# Designing a minibinder against a MarR-family regulator

The target is a DNA-binding transcriptional regulator of the MarR family from Saccharopolyspora, and the binder is an 84-residue helical protein.

Target sequence: MVVKIDSPLPPEQLGPRLAEIYAVLGPLYRRATRVVENESPHTGLSVGVRTVLELLVRTGTAETVPQIARTLGLSRQFVQRMVNDALEQGFVVLKRNPAHRRSSLVELTEPGQTAIRTVQGSEHEVLGHVDGDLTDAEIATTLRVLRRMLAAVNEIDV

Starting design: GETLYEQLIKAADSGDKKKVASVLKDFQRKLEELRLTSVMGGDDAEEAKKELEEVKKELNKILDRYAKKFPAQVFFMKFFIDVV

Predicted complex (target, then binder):
Amino acid sequence: MVVKIDSPLPPEQLGPRLAEIYAVLGPLYRRATRVVENESPHTGLSVGVRTVLELLVRTGTAETVPQIARTLGLSRQFVQRMVNDALEQGFVVLKRNPAHRRSSLVELTEPGQTAIRTVQGSEHEVLGHVDGDLTDAEIATTLRVLRRMLAAVNEIDV
Amino acid sequence: GETLYEQLIKAADSGDKKKVASVLKDFQRKLEELRLTSVMGGDDAEEAKKELEEVKKELNKILDRYAKKFPAQVFFMKFFIDVV
């Protein structure tokens, strides 16, 4: 009796299988961004403001505009525009940067934290009611595969 | 100045893989900024939307020309164009 085990796919088999994943990622990404865009009138968070707030929640720290720009892969000028929108709405404030007095740290306010937390909580609830039988192991495997694909793409950019 | 399109064609013609990757990264930034502008509700949203589609179209023409020479870069950049 031969016990079958998972083994690495050879390149000629792996390529087509990864292409199948990319074929799903495109529509998934487009649909997800459309959902966020359609919800912005109801949440009070434009896509630009949301992008800044999500980053600050994820890092858990106040960040300078140059730091945000590097993380997002966007120009400083473009990030400044999004930060200005968030400032105008009271979702962030500028704090003194003890490491560099001529730069300011962009920090979430209590209203900003509440706004992004509310939107993310609502989205997590919707995701949790998706009809399916997905297991933790399946999610962990998917994340591993997606992270490996991301690393490969980043290597090509060098 | 030299446009991103001109930079890409020049780099691709010379076979400079690192410069091709660098210029494509600049295109990714430009496309993402246009996409965000198009959905941020400012006075420039409609113009950004039109420019986004124009850049996608022109960049695809260049990518098609060099698909055999830079197959990996073209594949991933076309994926990016499709999702932006």
């Amino acid at each position: 009796m031969v016990v079958k085990i998972d083994s690495p796919l050879p390149p000629e088999q792996l390529g087509p299988r990864l292409a199948e994943i990319y074929a799903v990622l495109g529509p998934l990404y487009r649909r997800a961004t459309r959902v966020v865009e359609n919800e912005s009138p109801h949440t009070g968070l434009s896509v630009g403001v949301r992008t800044v707030l999500e980053l600050l929640v994820r890092t858990g720290t106040a960040e300078t505009v140059p730091q945000i720009a590097r993380t997002l892969g966007l120009s400083r000028q473009f990030v400044q525009r999004m930060v200005n929108d968030a400032l105008e709405q009271g979702f962030v404030v500028l704090k003194r940067n003890p490491a560099h007095r001529r730069s300011s740290l962009v920090e979430l306010t209590e209203p900003g934290q509440t706004a992004i937390r509310t939107v993310q909580g609502s989205e997590h609830e919707v995701l949790g009611h998706v009809d399916g039988d997905l297991t933790d192991a399946e999610i962990a495997t998917t994340l591993r595969v997606l992270r490996r694909m991301l690393a490969a793409v980043n290597e090509i950019d060098v | 100045g030299e446009t991103l399109y001109e930079q890409l064609i020049k780099a691709a013609d010379s076979g400079d893989k690192k410069k091709v990757a660098s210029v494509l990264k600049d295109f990714q930034r430009k496309l993402e900024e246009l996409r965000l502008t198009s959905v941020m509700g400012g006075d420039d949203a409609e113009e950004a939307k039109k420019e986004l589609e124009e850049v996608k179209k022109e960049l695809n023409k260049i990518l098609d020309r060099y698909a055999k020479k830079f197959p990996a870069q073209v594949f991933f950049m076309k994926f990016f164009i499709d999702v932006v």

All structures and binding outcomes described here come from computation, not measurement.

The binder docks mainly through helices 2 and 4. On helix 2, Arg29, Glu32 and Leu36 rest on target Leu74, Glu33 hydrogen-bonds to target Ser75, and Arg35 pairs with target Glu37. On helix 4, Phe75, Phe76 and Phe79 gather around target Tyr22. Each new design is built on, and compared with, the best so far, called the working design.

## Glu33Asp/Asp44Leu

Glu33Asp/Asp44Leu ranks far worse, with no reliable docking. Binder Glu33 normally hydrogen-bonds to the side chain and backbone of target Ser75, which the shorter aspartate may not reach. Leucine cannot replace the salt bridge from binder Asp44 to target Arg81.

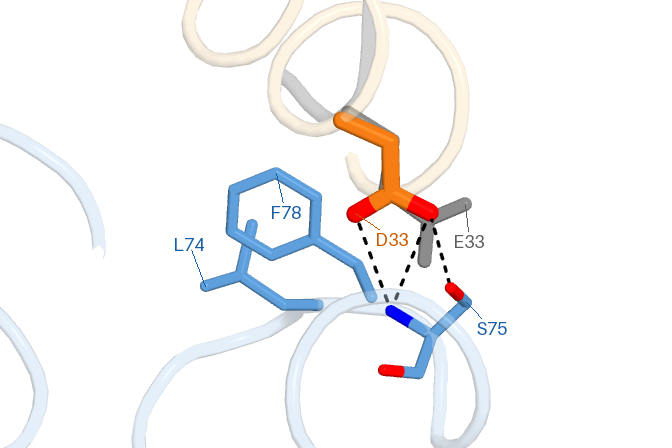
Glu33Asp near target Leu74, Ser75 and Phe78, with the old side chain gray, the new one orange and target residues blue. Only one of the repeated predictions is pictured each time, with dashes for its possible hydrogen bonds; some don't hold up in repeat predictions, and the text doesn't count them.

## Thr37Trp/Val39Lys

Thr37Trp/Val39Lys is predicted to be very harmful, and the binder's placement becomes uncertain. Its Thr37 only grazes target Phe78 and Arg81, while its Val39 sits against target Glu37 and Val47. Tryptophan may be too bulky, or lysine a poor substitute for compact nonpolar packing.

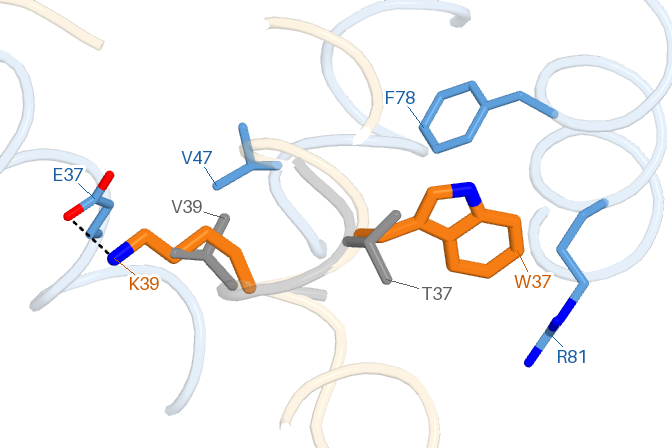
Thr37Trp and Val39Lys with target Glu37, Val47, Phe78 and Arg81.

## Glu32Asp/Glu33Ile

With Glu32Asp/Glu33Ile, predicted affinity decreases sharply and no dependable complex emerges. Shortening binder Glu32 may pull it off target Leu74, and an isoleucine side chain cannot make Glu33's hydrogen bonds to target Ser75.

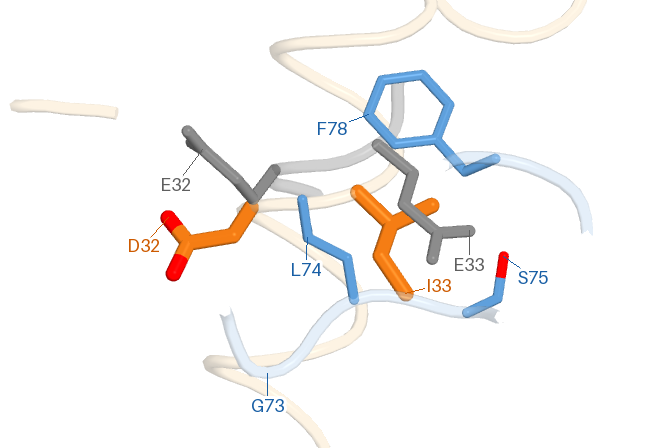
Glu32Asp and Glu33Ile beside target Leu74, Ser75 and Phe78.

## Arg29Trp/Phe75Met

Arg29Trp/Phe75Met is far inferior by the score, leaving the binding mode unresolved. A rigid ring replaces the flexible binder arginine lying along target Leu74 and Ser75, and helix 4 gives up an aromatic partner for target Tyr22. Either could be responsible.

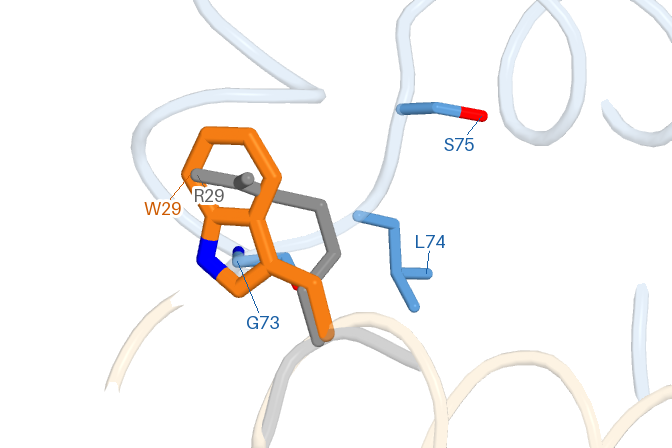
Arg29Trp beside target Gly73, Leu74 and Ser75.

## Glu32Gln/Glu33Asp

Glu32Gln/Glu33Asp ranks much worse, again without a trustworthy pose. Glutamine preserves the length of binder Glu32 beside target Leu74, so suspicion falls on Asp33. Together with the earlier changes there, this suggests that target Ser75 needs a partner with both reach and hydrogen-bonding ability.

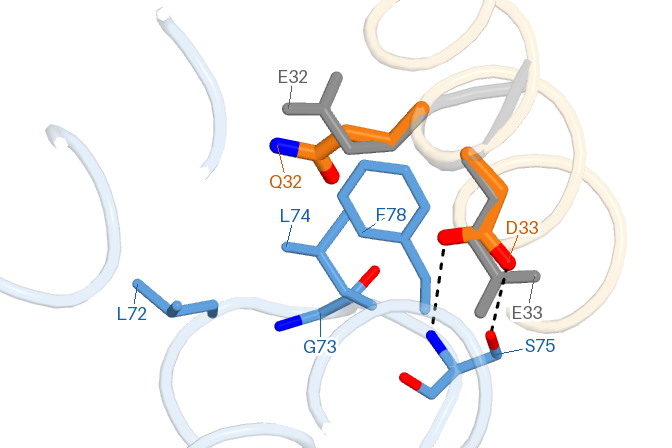
Glu32Gln and Glu33Asp near target Leu74, Ser75 and Phe78.

## Arg35Gly/Thr37Glu

Arg35Gly/Thr37Glu is predicted to diminish binding greatly, and the docking is no longer well defined. Glycine removes the salt bridge to target Glu37 and tends to destabilize helices. A binder glutamate at 37 might pair with target Arg81, but nothing shows that it does.

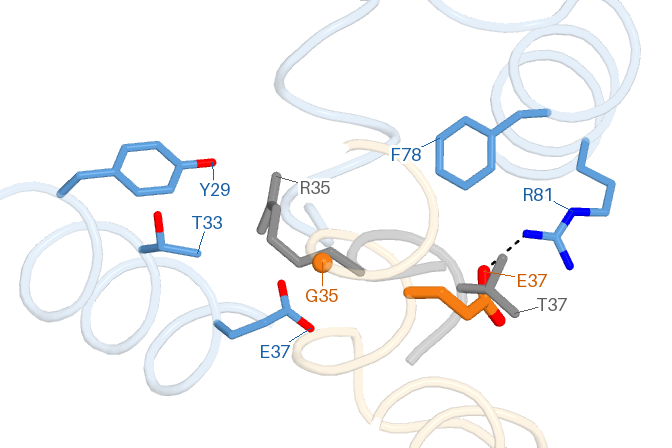
Arg35Gly and Thr37Glu with target Glu37, Phe78 and Arg81.

## Lys18Gly/Met40Ala

Lys18Gly/Met40Ala ranks worse. Binder Lys18 only brushes target Val158, but Met40 packs against target Gly48, Phe78, Arg81 and Met82. Neither replacement holds a steady contact, and binder Asp44 loses its salt bridge to target Arg81. The uncompensated loss of methionine's packing is the likelier cause.

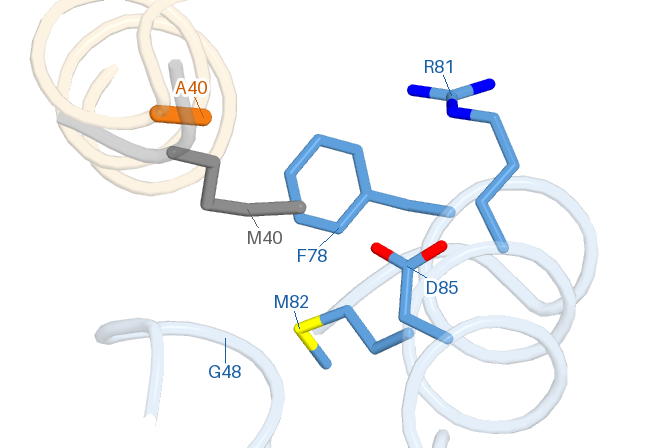
Met40Ala with target Gly48, Phe78, Arg81 and Met82.

## Lys25Arg/Met40Asp

Predicted affinity increases with Lys25Arg/Met40Asp, which becomes the working design. Binder Arg25 forms a salt bridge to target Asp157, where lysine had no lasting contact. Asp40 gives up methionine's packing, settles against target Ser46 and Val47, and hydrogen-bonds to the backbone of Val47 and Gly48.

Those two target residues begin a helix, where exposed backbone NH groups suit a carboxylate. Binder Ala72 also reaches target Ile156, although the Asp44 salt bridge is lost. Either substitution, or both, may supply the gain.

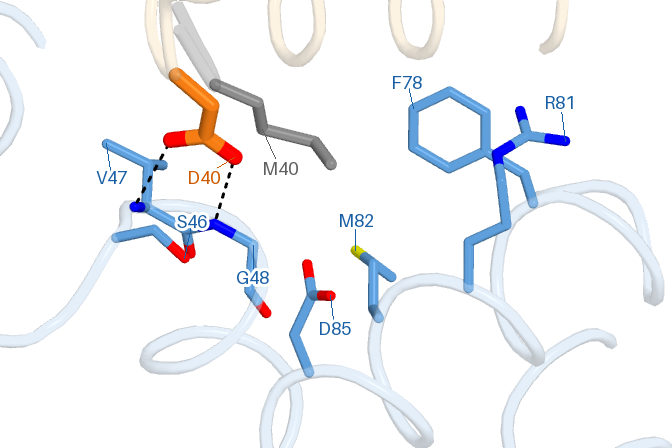
Met40Asp with target Ser46, Val47, Gly48, Phe78, Arg81 and Met82.

## Val39His/Ala72Tyr

Val39His/Ala72Tyr is much inferior by the score. Binder His39 keeps valine's contact with target Val47 but not with Glu37, while Tyr72 touches target Ile156 as alanine did. Binder Asp40 lets go of target Val47, and Phe79 leaves target Gly26, suggesting that the larger side chains shift the binder.

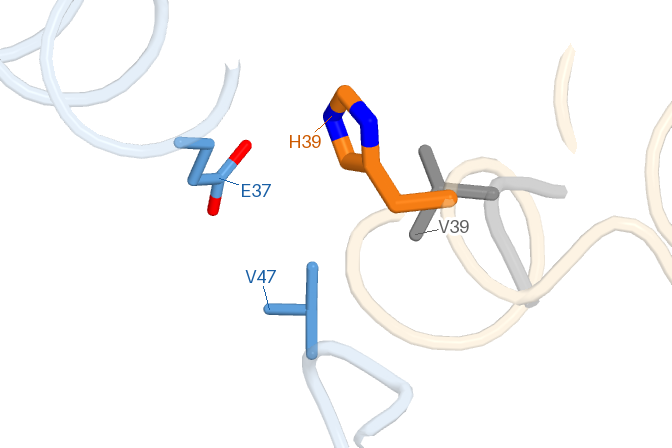
Val39His beside target Glu37 and Val47.

## Ala21Asn/Arg29Gln

Ala21Asn/Arg29Gln is predicted to boost binding, and both substitutions are carried forward. Binder Ala21 by now only skims target Asp157; asparagine packs against it and hydrogen-bonds to the backbone of target Ile156. Binder Gln29 retains arginine's contacts with target Leu74 and Ser75 and adds a hydrogen bond to the Ser75 backbone. Amides, which both donate and accept hydrogen bonds, plausibly suit these exposed loops.

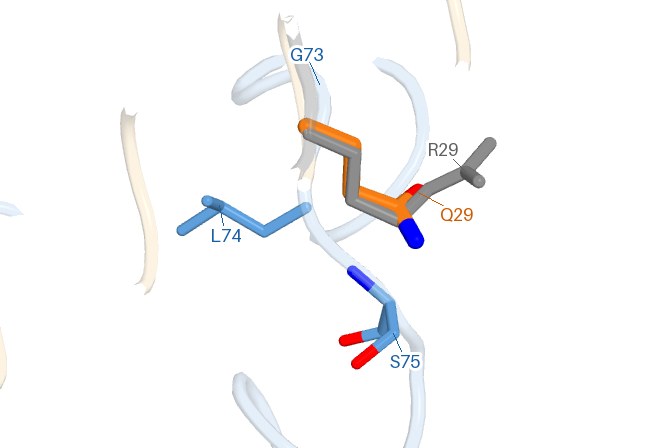
Arg29Gln beside target Gly73, Leu74 and Ser75.

## Arg35Lys/Leu36Tyr

Arg35Lys/Leu36Tyr ranks far worse. Binder Lys35 preserves the salt bridge to target Glu37. Tyr36 keeps leucine's packing on target Val47, Leu74 and Phe78, reaches Gly48 and hydrogen-bonds to Thr51. Binder Asp82 gains a salt bridge to target Arg30, while Glu32 slips off target Leu74. These contacts do not explain the drop.

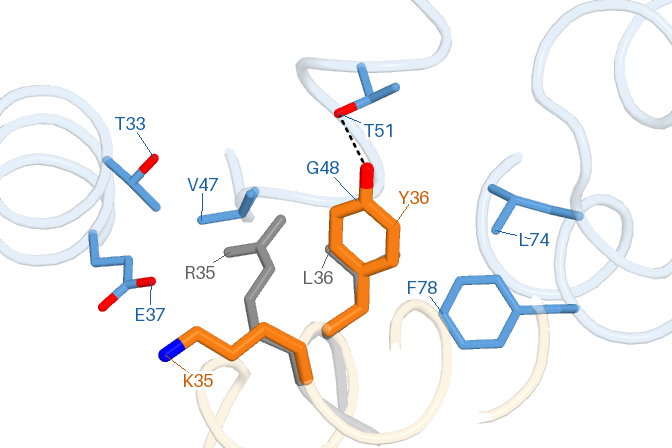
Arg35Lys and Leu36Tyr with target Glu37, Val47, Thr51, Leu74 and Phe78.

## Gln29Lys/Asp40Ala

Gln29Lys/Asp40Ala is predicted to be strongly harmful. Binder Lys29 lies against target Gly73 and Leu74 without glutamine's bond to Ser75, and Ala40 has no hold on the target Val47–Gly48 backbone. A salt bridge from binder Asp82 to target Arg30 appears, but apparently cannot offset the lost hydrogen bonds.

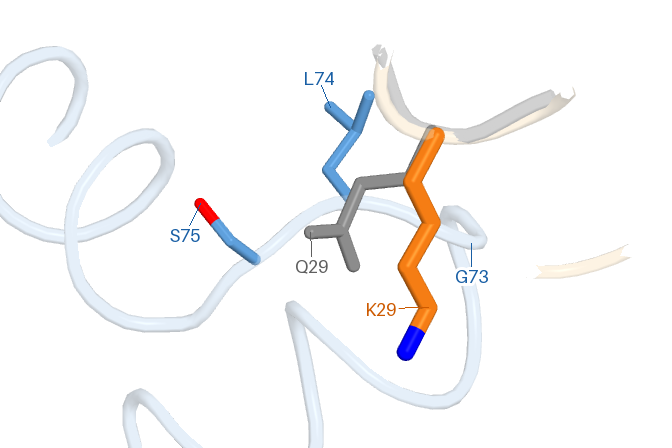
Gln29Lys beside target Gly73, Leu74 and Ser75.

## Arg35Asp/Thr37Asp

Predicted affinity decreases steeply with Arg35Asp/Thr37Asp, and no convincing docking remains. Binder Asp35 puts a negative charge where arginine paired with target Glu37, probably turning attraction into repulsion. Binder Thr37 had only a marginal contact with target Phe78, so its part is less clear.

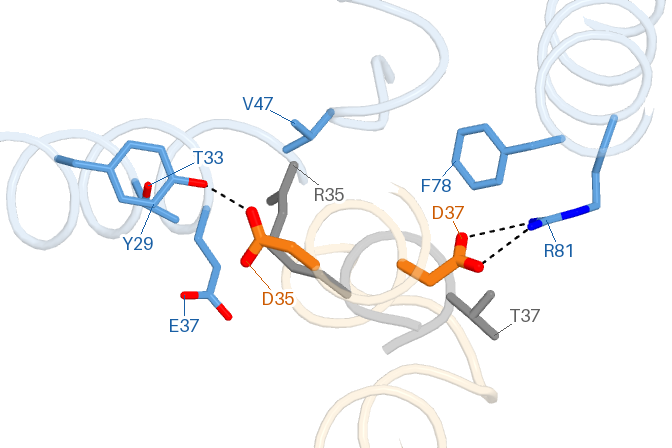
Arg35Asp and Thr37Asp with target Glu37, Phe78 and Arg81.

## Arg35Leu/Leu36Gln

By the score, Arg35Leu/Leu36Gln is far inferior, and its pose is unreliable. Leucine cannot pair with target Glu37, and glutamine brings a polar amide to the greasy patch of target Val47, Leu74 and Phe78. Both positions seem mismatched to the surface opposite.

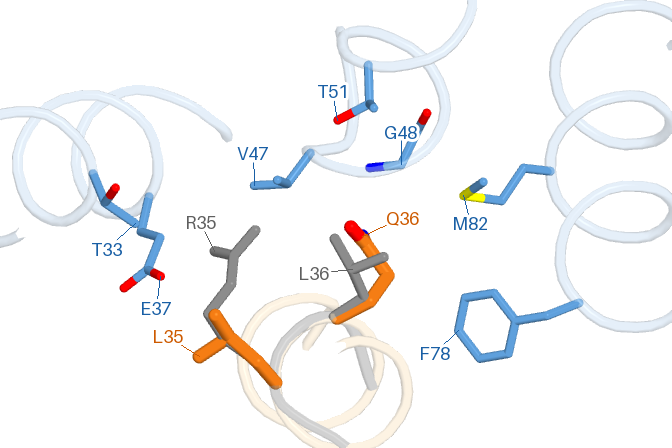
Arg35Leu and Leu36Gln, laid onto the working design's pose, with target Glu37, Val47, Thr51 and Phe78.

## Leu24Asn/Gln28Arg/Leu36Tyr

Leu24Asn/Gln28Arg/Leu36Tyr ranks better and becomes the working design. Binder position 24 has no steady target contact before or after. Arg28 hydrogen-bonds to the backbone of target Val158, whereas glutamine only grazed Asp157. Tyr36 extends leucine's packing to target Gly48, Thr51 and Met82, and its hydroxyl bonds to Thr51.

Binder Gln73 and Phe76 now touch target Val158, while Phe76 leaves target Ile156 and Glu32 loses its packing on target Leu74. Tyr36 fared poorly alongside Lys35, so its companions seem to matter: retaining Arg35 or adding Arg28 could make the difference.

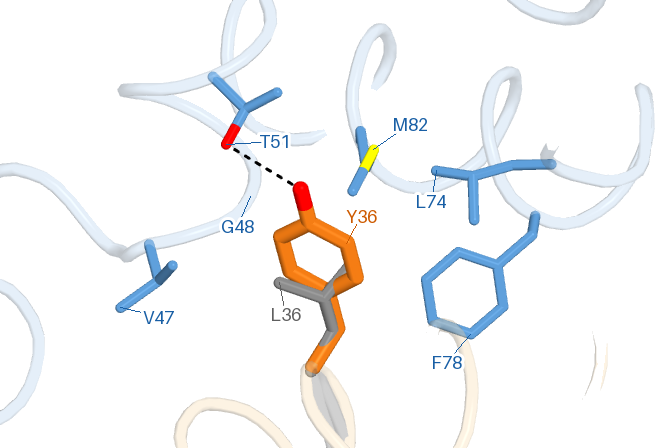
Leu36Tyr among target Val47, Gly48, Thr51, Leu74, Phe78 and Met82.

## Glu32Asp/Val83Arg

Glu32Asp/Val83Arg is predicted to diminish binding substantially. Binder position 32 hardly reaches target Leu74 with either acid. Arg83 keeps valine's contact with target Tyr29 but loses Gly26, and brings positive charge near target Arg30, making it the likelier cause. Despite some gains at the target's tail, binder Arg35 leaves target Thr33 and Tyr36 leaves target Met82.

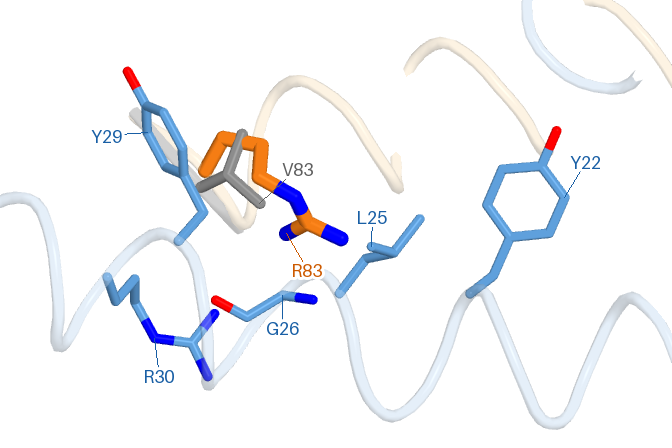
Val83Arg near target Gly26, Tyr29 and Arg30.

## Gln29Pro/Arg35Lys/Asp40Gly

Gln29Pro/Arg35Lys/Asp40Gly ranks much worse. Binder Pro29 loses the hydrogen bond to target Ser75 and may distort helix 2. Lys35 still pairs with target Glu37 but misses Thr33, and Gly40 abandons the bonds to target Val47 and Gly48. Binder Tyr36 also separates from target Thr51. Gains elsewhere, including the salt bridge from binder Asp82 to target Arg30, apparently fall short.

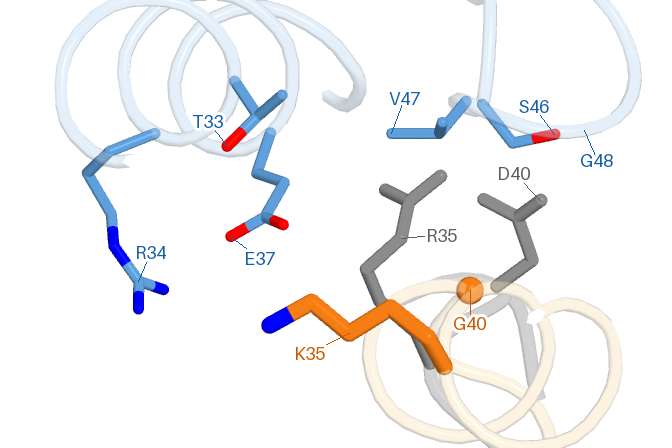
Arg35Lys and Asp40Gly with target Thr33, Glu37, Ser46, Val47 and Gly48.

## Tyr36Asn/Asp40Leu/Phe79Ile

Tyr36Asn/Asp40Leu/Phe79Ile is predicted to be severely harmful, with no settled binding mode. Asparagine is probably too small and polar for the patch that binder Tyr36 covers, and leucine cannot accept hydrogen bonds from the target Val47–Gly48 backbone. Isoleucine removes the ring resting on target Tyr22, Leu25 and Gly26.

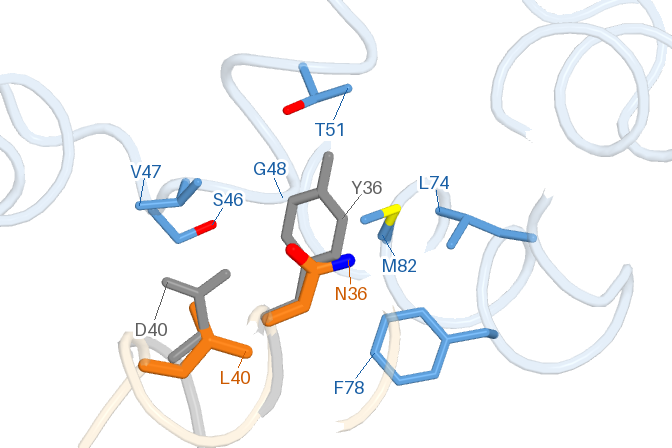
Tyr36Asn and Asp40Leu, laid onto the working design's pose, with target Val47, Gly48, Thr51 and Phe78.

## The final design

The best design carries Ala21Asn/Leu24Asn/Lys25Arg/Gln28Arg/Arg29Gln/Leu36Tyr/Met40Asp. It ranks far better than the start, and its interface is predicted with confidence.

Final sequence: GETLYEQLIKAADSGDKKKVNSVNRDFRQKLEELRYTSVDGGDDAEEAKKELEEVKKELNKILDRYAKKFPAQVFFMKFFIDVV

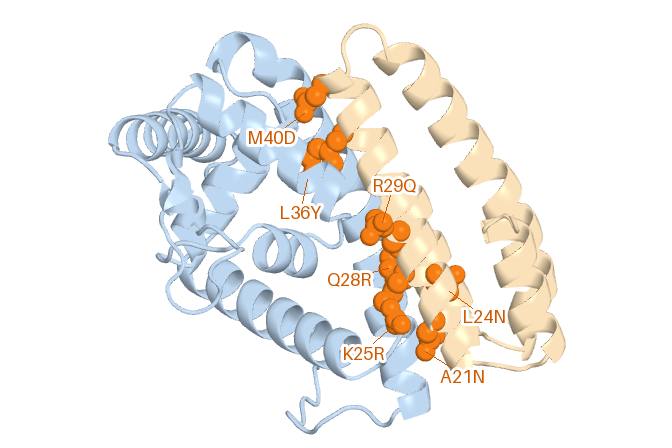
The final complex, with the target pale blue, the binder pale orange and side chains that differ from the start as orange spheres.

## What this target wants

No substitution was tried alone, so these preferences are inferences. The predictions favor polar side chains on helix 2 that engage exposed target backbone. Binder Gln29 and Glu33 bond to target Ser75, and Asp40 meets the helix start at target Val47 and Gly48. At the target's acidic tail, binder Asn21 bonds to the Asp157 backbone, Arg25 pairs with its side chain, and Arg28 reaches Val158.

They also favor binder Arg35 opposite target Glu37, a compact Val39, and a large, mostly nonpolar residue at 36, with tyrosine adding a bond to target Thr51 in the best design. On helix 4, Phe75, Phe76, Phe79 and Val83 provide nonpolar packing around target Tyr22, Gly26 and Tyr29.

The predictions argue against shortening Glu33 or making it nonpolar, replacing Arg35 even with lysine, putting polar amides at 36, removing the carboxylate at 40, and placing larger polar side chains at 39 or 83.